# A minibinder against a strand of a cyanobacterial glycosyltransferase

An arginine stands out at this site on the target, a glycosyltransferase from Cyanobacteriota. It lies on a strand, just ahead of a run of hydrophobic and acidic residues. An 81-residue minibinder against this site was varied by script, and each variant was compared with the best design so far, called the reference. All structures and binding outcomes were computer predictions, not measurements.

Target sequence: MVPREGFSCIQPSLDSIYKHTNIPFELVYVDAGSPRHIRKYLINSAAKRRFTLLCSDHFLSPNQARNLGLSQVTTDYVVFIDNDIHVSPGWLEHLWQCAQQTDAAVVSPLTCMGKPLHDRIRLAGGEVRIFVDVEGNQSRRCLYEKRFLVNRSAAAIKHQLYRRSCELVELGCALIKRDIFDQIGPLDEKLLGSQEDVDFCLSVNRAAGKMFCEPAAVVTHVPQSSISRTDLAYLMLRWSDAWEVESLTYFQQKWDLDMDHYFLQRYKQLGQHRRQAFLYPLIGWLSRGRKMPWLMNFAIKLEQWFNQIIVDRHGRLPKTTVKKVMSALPDDGISPQKQFQRSVRNPVRRSEPHLMSH

Starting binder: MELEFSYKGTKAKIYKDGDNYKIYVTDPDGNTYSVTLPEEFFELIKDENADVEFEKTPNSLYMFARFRKLGDKPDLKIKIA

A model of the two together, with the target as the first chain:
């Protein structure tokens, strides 16, 4: 379990997992620069619920946090799950059954967004392919991405929801056969803020791994209605212009893709999530709902300046010294920090931006 | 004739033309189109059991060749008109 865009949303998400999961599981939470009161909650919860807690004093990218958690996994399956996900009863059993029945490398739940829970579909799997766009003697290598059933009501289309093979899932919640990482390597940590899901899916597809969406397993992202002051720095970094541009540039080069409307559209949308999550509500409150286009344009520029300051202060991801605070495993005479240091000493993970080329 | 495809009343025939290939497409309305296809893209279509589809927009006609094996070769999107 890893942070999505903040830290303060963890308690309801963690409660839902323990309430609605009726099969054995081991939980690993990666805490990467959370506020002191959230860190204290996590330490107390890890002691009470007996899950593994890995702590970093610095912010981590989603893939850094996921790889760190993955290093602690010894089971045949791993589930990546974001800290704002609320799960439905039986979600994990349905994912596991789908994987067993289909021999899938990856199983996605039906992923919803917002309240009411488990209704407004964010995706039901998707398609992703690299294609060559041929026009006369000219050609371009392009990416096609489609997400299924976006913005549909799950209740309204209940009879159309069935287990389906797919090519695209989101790492916000997915069950993955752990041995796929022997074939594709770890998640690519050069992808900071975007395209990490697509990169993973392209890698699994190239390795001929099967993917399915299992609509019997339902989860929901529940974003906070207002941004906590303690979460603002990570939200600003996670969705920063700098992380997005670096990720898009690297992703395009990694997959040898030509510049087209796919990338141009994403460059046009830089900072949109930060504006929707924080700036627009703030300006709406201050202006009492009045439209002031020139004031909005000025505020956007000022917010972009502040975003660069946040990136300059926090955006250089350090070489991680991570402390293991709690373990779900029996004491084997090895300290939690020694266990983590052995897992982290895998030299392939620390040196391998180019290992993703296999 | 090297290859022939049919999709929802649209027919395509591919012939060798010197060092390259030509695709002749006939839509359901009887309109005929032709485009030159470089040899490298013909070899991709020839070597795989591609699912061929046609999409007509107000301004364009496209031929899609979708391969069954994911990740081995890219799909093709060919502008016919």
């Amino acid at each position: 379990m890893v942070p999505r865009e903040g830290f303060s949303c963890i308690q309801p998400s963690l409660d839902s997992i323990y309430k609605h999961t009726n099969i054995p599981f081991e939980l690993v939470y990666v805490d990467a620069g959370s506020p002191r009161h959230i860190r204290k909650y996590l330490i107390n919860s890890a002691a009470k619920r007996r899950f593994t807690l890995l702590c970093s004093d610095h912010f981590l990218s989603p893939n850094q946090a996921r790889n760190l958690g993955l290093s602690q996994v010894t089971t045949d399956y791993v589930v990546f799950i974001d800290n704002d996900i609320h799960v439905s009863p039986g979600w994990l059993e349905h994912l596991w059954q789908c994987a067993q029945q289909t021999d899938a490398a990856v199983v996605s739940p039906l992923t919803c967004m917002g309240k009411p829970l488990h209704d407004r579909i964010r995706l039901a799997g998707g398609e992703v392919r690299i294609f060559v766009d041929v026009e006369g003697n000219q050609s371009r290598r392009c990416l096609y991405e489609k997400r299924f059933l976006v913005n549909r009501s799950a209740a309204a289309i209940k009879h159309q929801l069935y287990r389906r093979s797919c090519e695209l899932v989101e790492l916000g919640c997915a069950l993955i056969k752990r041995d796929i990482f022997d074939q594709i390597g770890p998640l690519d940590e050069k992808l900071l803020g975007s395209q990490e899901d697509v990169d993973f899916c392209l890698s699994v597809n190239r390795a001929a791994g099967k993917m399915f969406c299992e609509p019997a397993a339902v989860v929901t992202h529940v974003p906070q209605s207002s941004i906590s002051r303690t979460d603002l720095a990570y939200l600003m970094l996670r969705w920063s212009d700098a992380w997005e541009v670096e990720s898009l540039t690297y992703f395009q080069q990694k997959w040898d893709l030509d510049m087209d409307h796919y990338f141009l559209q994403r460059y046009k949308q830089l900072g949109q999530h930060r504006r929707q999550a924080f700036l627009y509500p703030l300006i709406g409150w201050l202006s009492r709902g009045r439209k002031m286009p020139w004031l909005m344009n000025f505020a956007i520029k000022l917010e972009q300046w502040f975003n660069q300051i946040i990136v300059d202060r926090h955006g250089r991801l350090p070489k991680t010294t991570v402390k293991k605070v709690m373990s779900a495993l029996p004491d084997d005479g090895i300290s939690p920090q020694k266990q983590f240091q052995r897992s982290v000493r895998n030299p392939v993970r620390r040196s391998e931006p180019h290992l993703m080329s296999h | 004739m090297e290859l022939e495809f049919s999709y929802k009343g649209t027919k395509a025939k591919i012939y060798k033309d010197g060092d390259n290939y030509k695709i002749y497409v006939t839509d359901p309305d009887g309109n005929t189109y032709s485009v030159t296809l470089p040899e490298e893209f013909f070899e991709l279509i020839k070597d795989e059991n591609a699912d061929v589809e046609f999409e007509k927009t107000p301004n364009s006609l496209y031929m899609f060749a979708r391969f069954r094996k994911l990740g081995d070769k890219p799909d093709l999107k060919i502008k016919i008109a």

In the starting model, binder strand 7 paired through backbone hydrogen bonds with target Ile130, Val132 and Val134. Salt bridges flanked the pairing, joining binder Asp75 to the target's arginine, Arg129, and binder Lys79 to target Glu135.

## Strand 7 and the segment leading into it

In terms of predicted binding, K77R left the binder on par with the reference. On strand 7, arginine kept the lysine's backbone hydrogen bonds and its contact with target Phe131, and formed a salt bridge with target Asp133 where lysine had only packed. The added charge pair brought no clear benefit, and the swap was not kept.

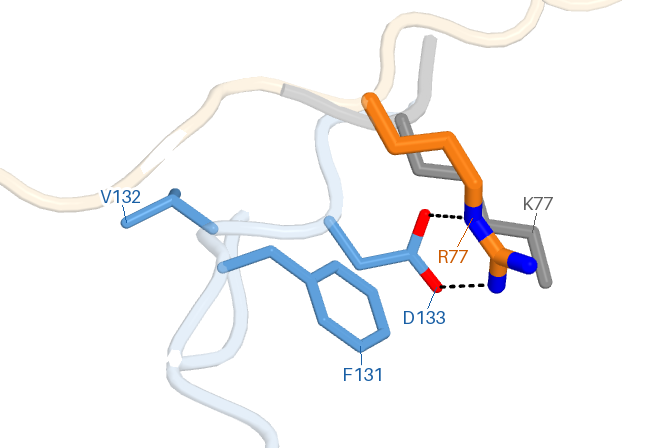
K77R, with the old side chain in gray, the new one in orange, and target Phe131, Val132 and Asp133 in blue. Here and below, any dashes link polar atoms that lie close in one sampled model; some don't hold up in repeat predictions, and the text doesn't count them.

The variant combining F67D, L70T and D75G was predicted to bind far less avidly than the reference. Binder Phe67 on strand 6 had grazed target Arg129, loop residue Leu70 had rested against it, and Asp75 had paired with its charge. The variant could not be placed reliably on the target. Disturbing the arginine's surroundings was a plausible cause, but no single swap could be blamed.

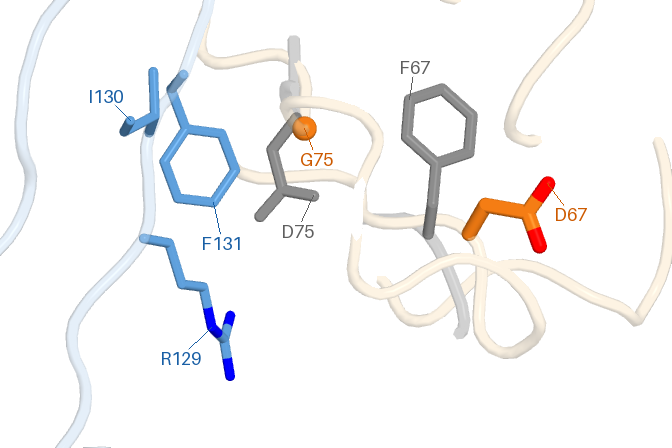
D75G and F67D, with target Arg129, Ile130 and Phe131.

Versus the reference, F67Y was computed to bind better. Tyrosine kept the aromatic ring and added a hydroxyl, and the position's faint contact with target Arg129 became a backbone hydrogen bond to that residue. Binder Asp72, in the following loop, also came to rest against target Arg206 on a helix. Either contact may have contributed, and F67Y was carried forward.

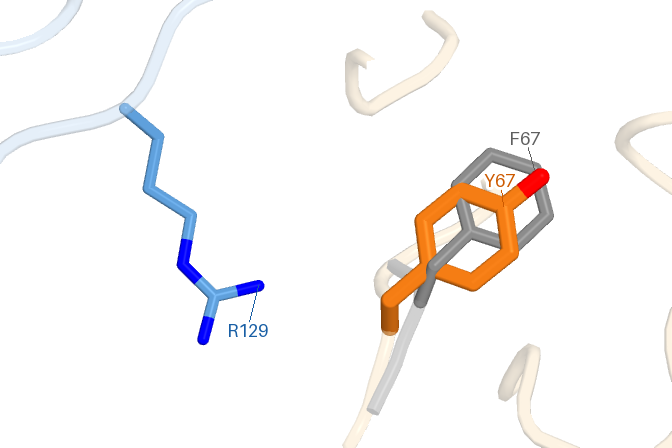
F67Y, with target Arg129.

## Around target Arg129 and Val132

R66S made the binder far inferior to the new reference in modelled binding. Binder Arg66 on strand 6 had only brushed target Arg129, yet with serine there the model found no dependable binding arrangement. Removing a positive charge near another might have seemed favorable, and the contacts did not explain the loss.

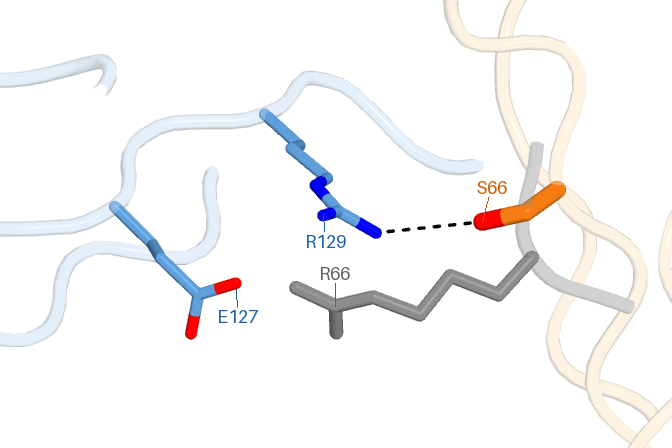
R66S, with target Glu127 and Arg129.

The D75S variant was expected to bind much less avidly than the reference. Serine retained the backbone hydrogen bonds with target Ile130 and Val132 and the packing against Phe131, but lost the salt bridge to Arg129. Contacts of binder Pro74 with target Phe131 and of binder Ile78 with target Val134 also disappeared. Because the strand pairing survived, the result suggested that the aspartate's negative charge mattered in its own right.

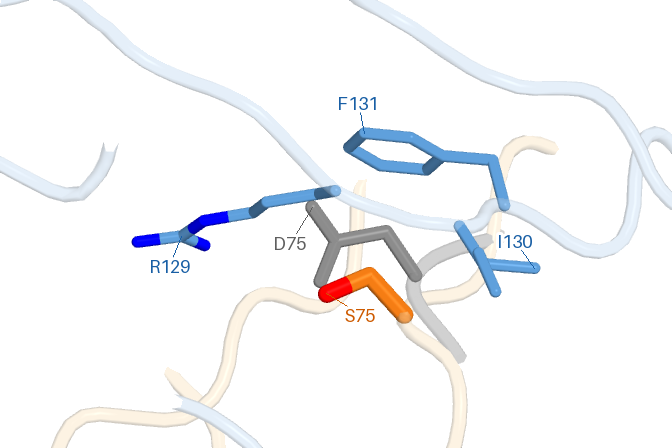
D75S, with target Arg129, Ile130 and Phe131.

Against the reference, R66L was predicted to bind far worse. The binder arginine's marginal contact with target Arg129 gave way to a complex too uncertain to interpret. A hydrophobic side chain thus replaced Arg66 no more successfully than a small polar one.

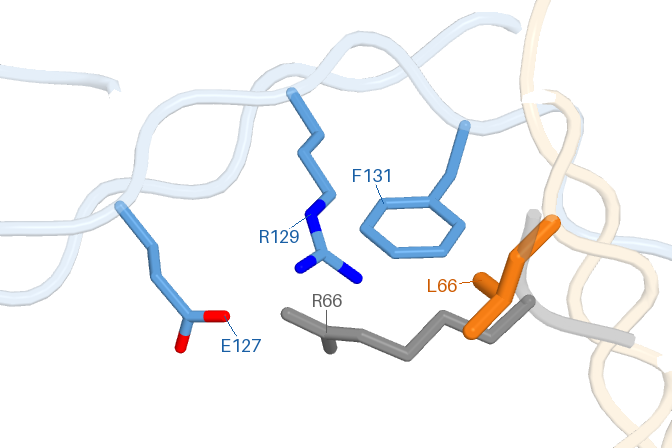
R66L, with target Glu127, Arg129 and Phe131.

In computed binding, L76D left the binder greatly inferior to the reference. Binder Leu76 on strand 7 had lain against target Val132, and the aspartate variant had no well-defined position on the target. A carboxylate is costly to bury against a nonpolar side chain, which probably disfavored the swap.

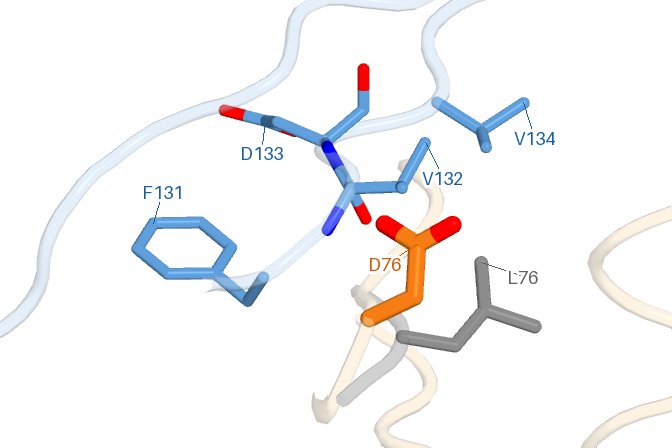
L76D laid onto the earlier design's pose, with target Phe131, Val132, Asp133 and Val134.

The D75F variant was predicted to bind far less avidly than the reference. Phenylalanine could not reproduce the salt bridge from binder Asp75 to target Arg129, and no trustworthy complex emerged. Although target Phe131 offered an aromatic neighbor, a bulky ring apparently could not stand in for the charge.

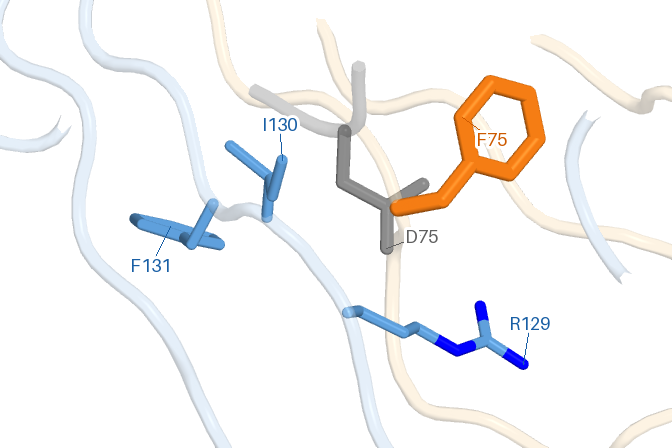
D75F, with target Arg129, Ile130 and Phe131.

## Helix 1 and the paired strands

Versus the reference, F41H was modelled to bind about equally well. Binder Phe41 on helix 1 had touched target Val132, Val134 and Ser139, whereas the smaller, more polar histidine reached only Val134. The lost packing therefore seemed to contribute little. The reference stayed unchanged.

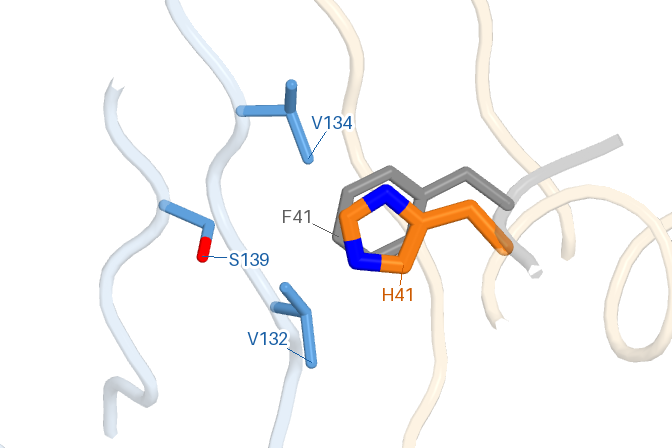
F41H, with target Val132, Val134 and Ser139.

Together, R66Y, G71Q and K79R made the binder far inferior to the reference in predicted binding. Binder Arg66 and the loop residue Gly71 had been in light contact with target Arg129 and Asn205, respectively. Binder Lys79 had bonded to the backbone of target Val134 and formed a salt bridge with Glu135. No credible docking remained. Given the earlier swaps at position 66, losing that arginine may have been enough, but the effects were not separated.

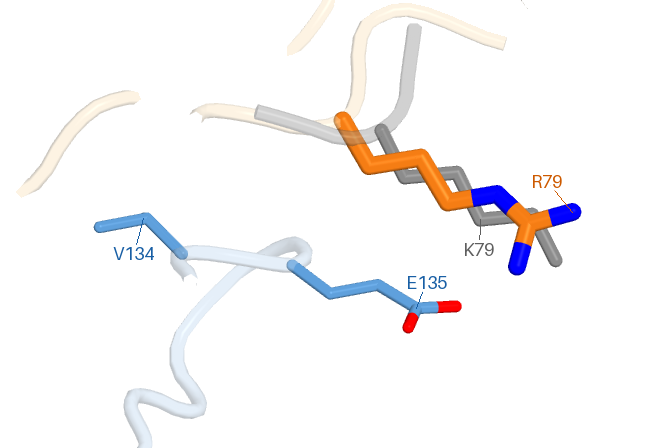
K79R, with target Val134 and Glu135.

The D75V variant was computed to bind much less avidly than the reference. Valine generally suits strands, but it lacks the charge with which binder Asp75 had engaged target Arg129, and the binder's placement became uncertain. Serine, phenylalanine and valine differ widely in shape and polarity, so the missing carboxylate was the simplest shared explanation.

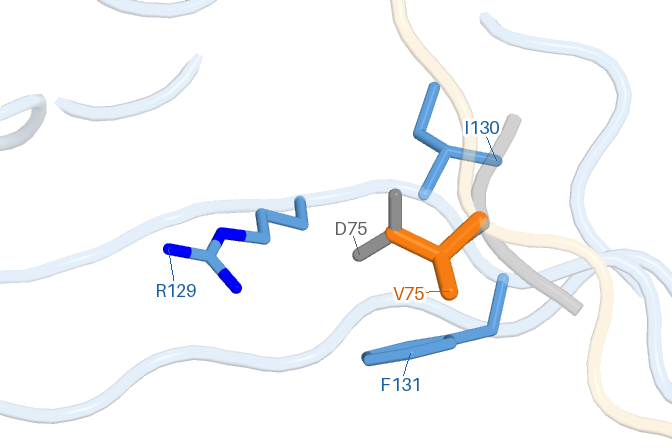
D75V, with target Arg129, Ile130 and Phe131.

Compared with the reference, the combination of R66K, L76M and K79Q was expected to bind far worse. Lysine preserved the positive charge near target Arg129, and methionine remained hydrophobic where leucine had met target Val132. Glutamine, however, removed the charge that had paired with target Glu135. Though chemically mild, the swaps yielded no reliable complex, and their individual costs were unknown.

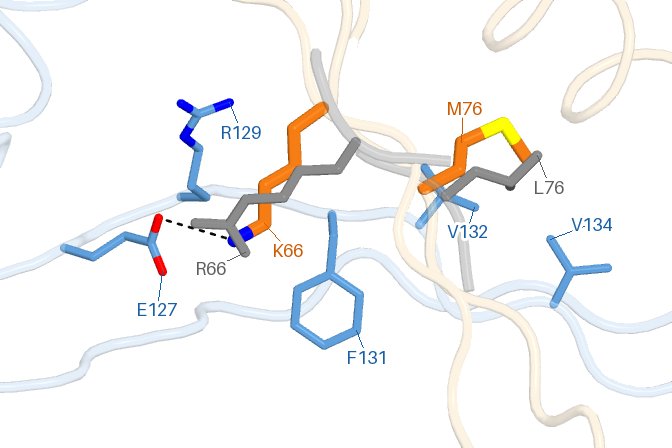
L76M and R66K, with target Glu127, Arg129, Phe131, Val132 and Val134.

In modelled binding, L76A, K77E and I78N together left the binder far inferior to the reference. Binder Leu76 and Ile78 had covered target Val132 and Val134, while Lys77 had lain against target Phe131 and Asp133. The variant could not be positioned with confidence. Reduced hydrophobic packing and a new negative charge near target Asp133 were both plausible causes.

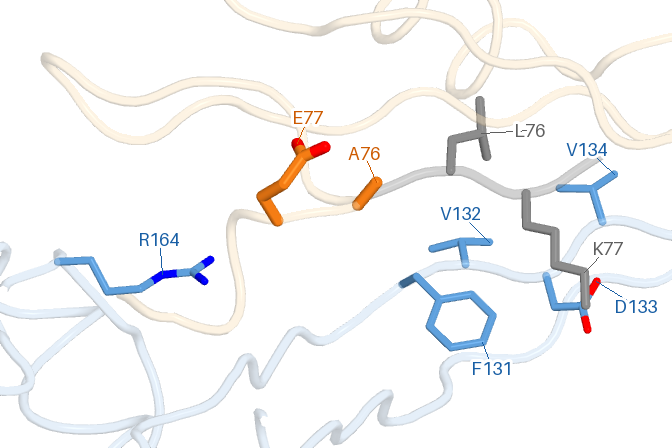
K77E and L76A laid onto the earlier design's pose, with target Phe131, Val132, Asp133, Val134 and Arg164.

## The loop, helix 1 and strand 7

The L70P variant was predicted to bind more avidly than the reference. In the binder loop, proline met the same target residues as leucine had: Arg129, Glu167 and Asn205. The contacts therefore did not explain the gain, although proline restricts the backbone and may have steadied the loop. L70P was carried forward alongside F67Y.

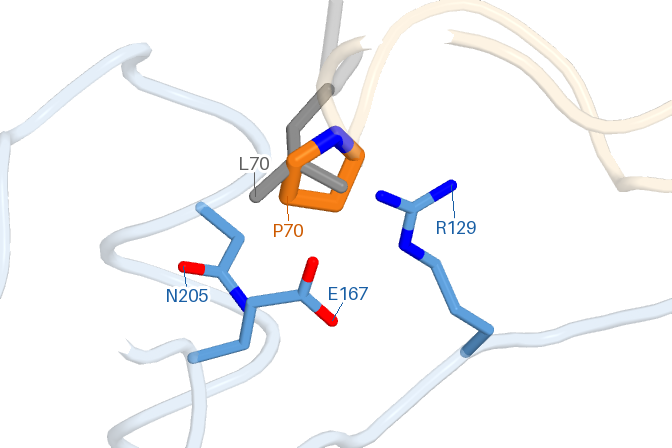
L70P, with target Arg129, Glu167 and Asn205.

Versus this reference, the combination of F41H, L44I and K77R was computed to bind better. Binder His41 again kept target Val134 while giving up Val132 and Ser139, and Arg77 again gained a salt bridge with target Asp133. Position 44 on helix 1 made no persistent target contact as either leucine or isoleucine. F41H and K77R had each been neutral in earlier backgrounds, so the gain could have come from L44I, from the combination or from the changed background. All three swaps were kept.

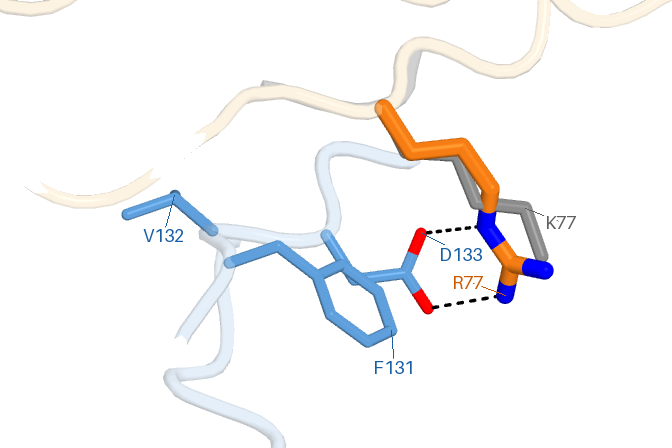
K77R, with target Phe131, Val132 and Asp133.

## The interface as a whole

The best design carried F41H, L44I, F67Y, L70P and K77R. It was predicted to bind far better than the starting binder, and its interface was modelled with confidence.

Final binder: MELEFSYKGTKAKIYKDGDNYKIYVTDPDGNTYSVTLPEEHFEIIKDENADVEFEKTPNSLYMFARYRKPGDKPDLRIKIA

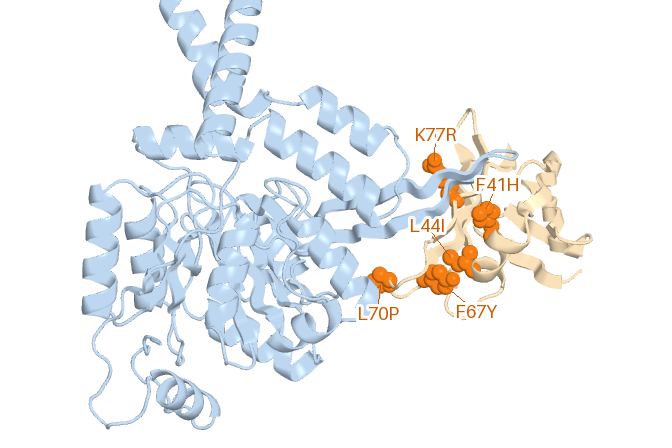
The whole final complex, with the target in pale blue, the binder in pale orange and the side chains that differ from the start as orange spheres.

The predictions favored a binder that paired strand 7 with the target backbone from Ile130 to Val134 and matched the side chains along it. The clearest preferences were for a negative charge at binder position 75, opposite target Arg129, and hydrophobic leucine at 76, against target Val132. Positive residues at 77 and 79 complemented target Asp133 and Glu135. Lysine and arginine both served at 77, while position 79 was never varied alone.

Around target Arg129, the predictions favored binder Arg66, Tyr67 and Pro70. In the final model Arg66 formed a salt bridge with target Glu127, a possible reason for its value despite the like charge nearby. Binder position 41 was more tolerant, accepting phenylalanine or histidine against target Val134. On these predictions, the changes to avoid were replacing binder Arg66, removing the charge of Asp75, and putting an acidic side chain in place of Leu76.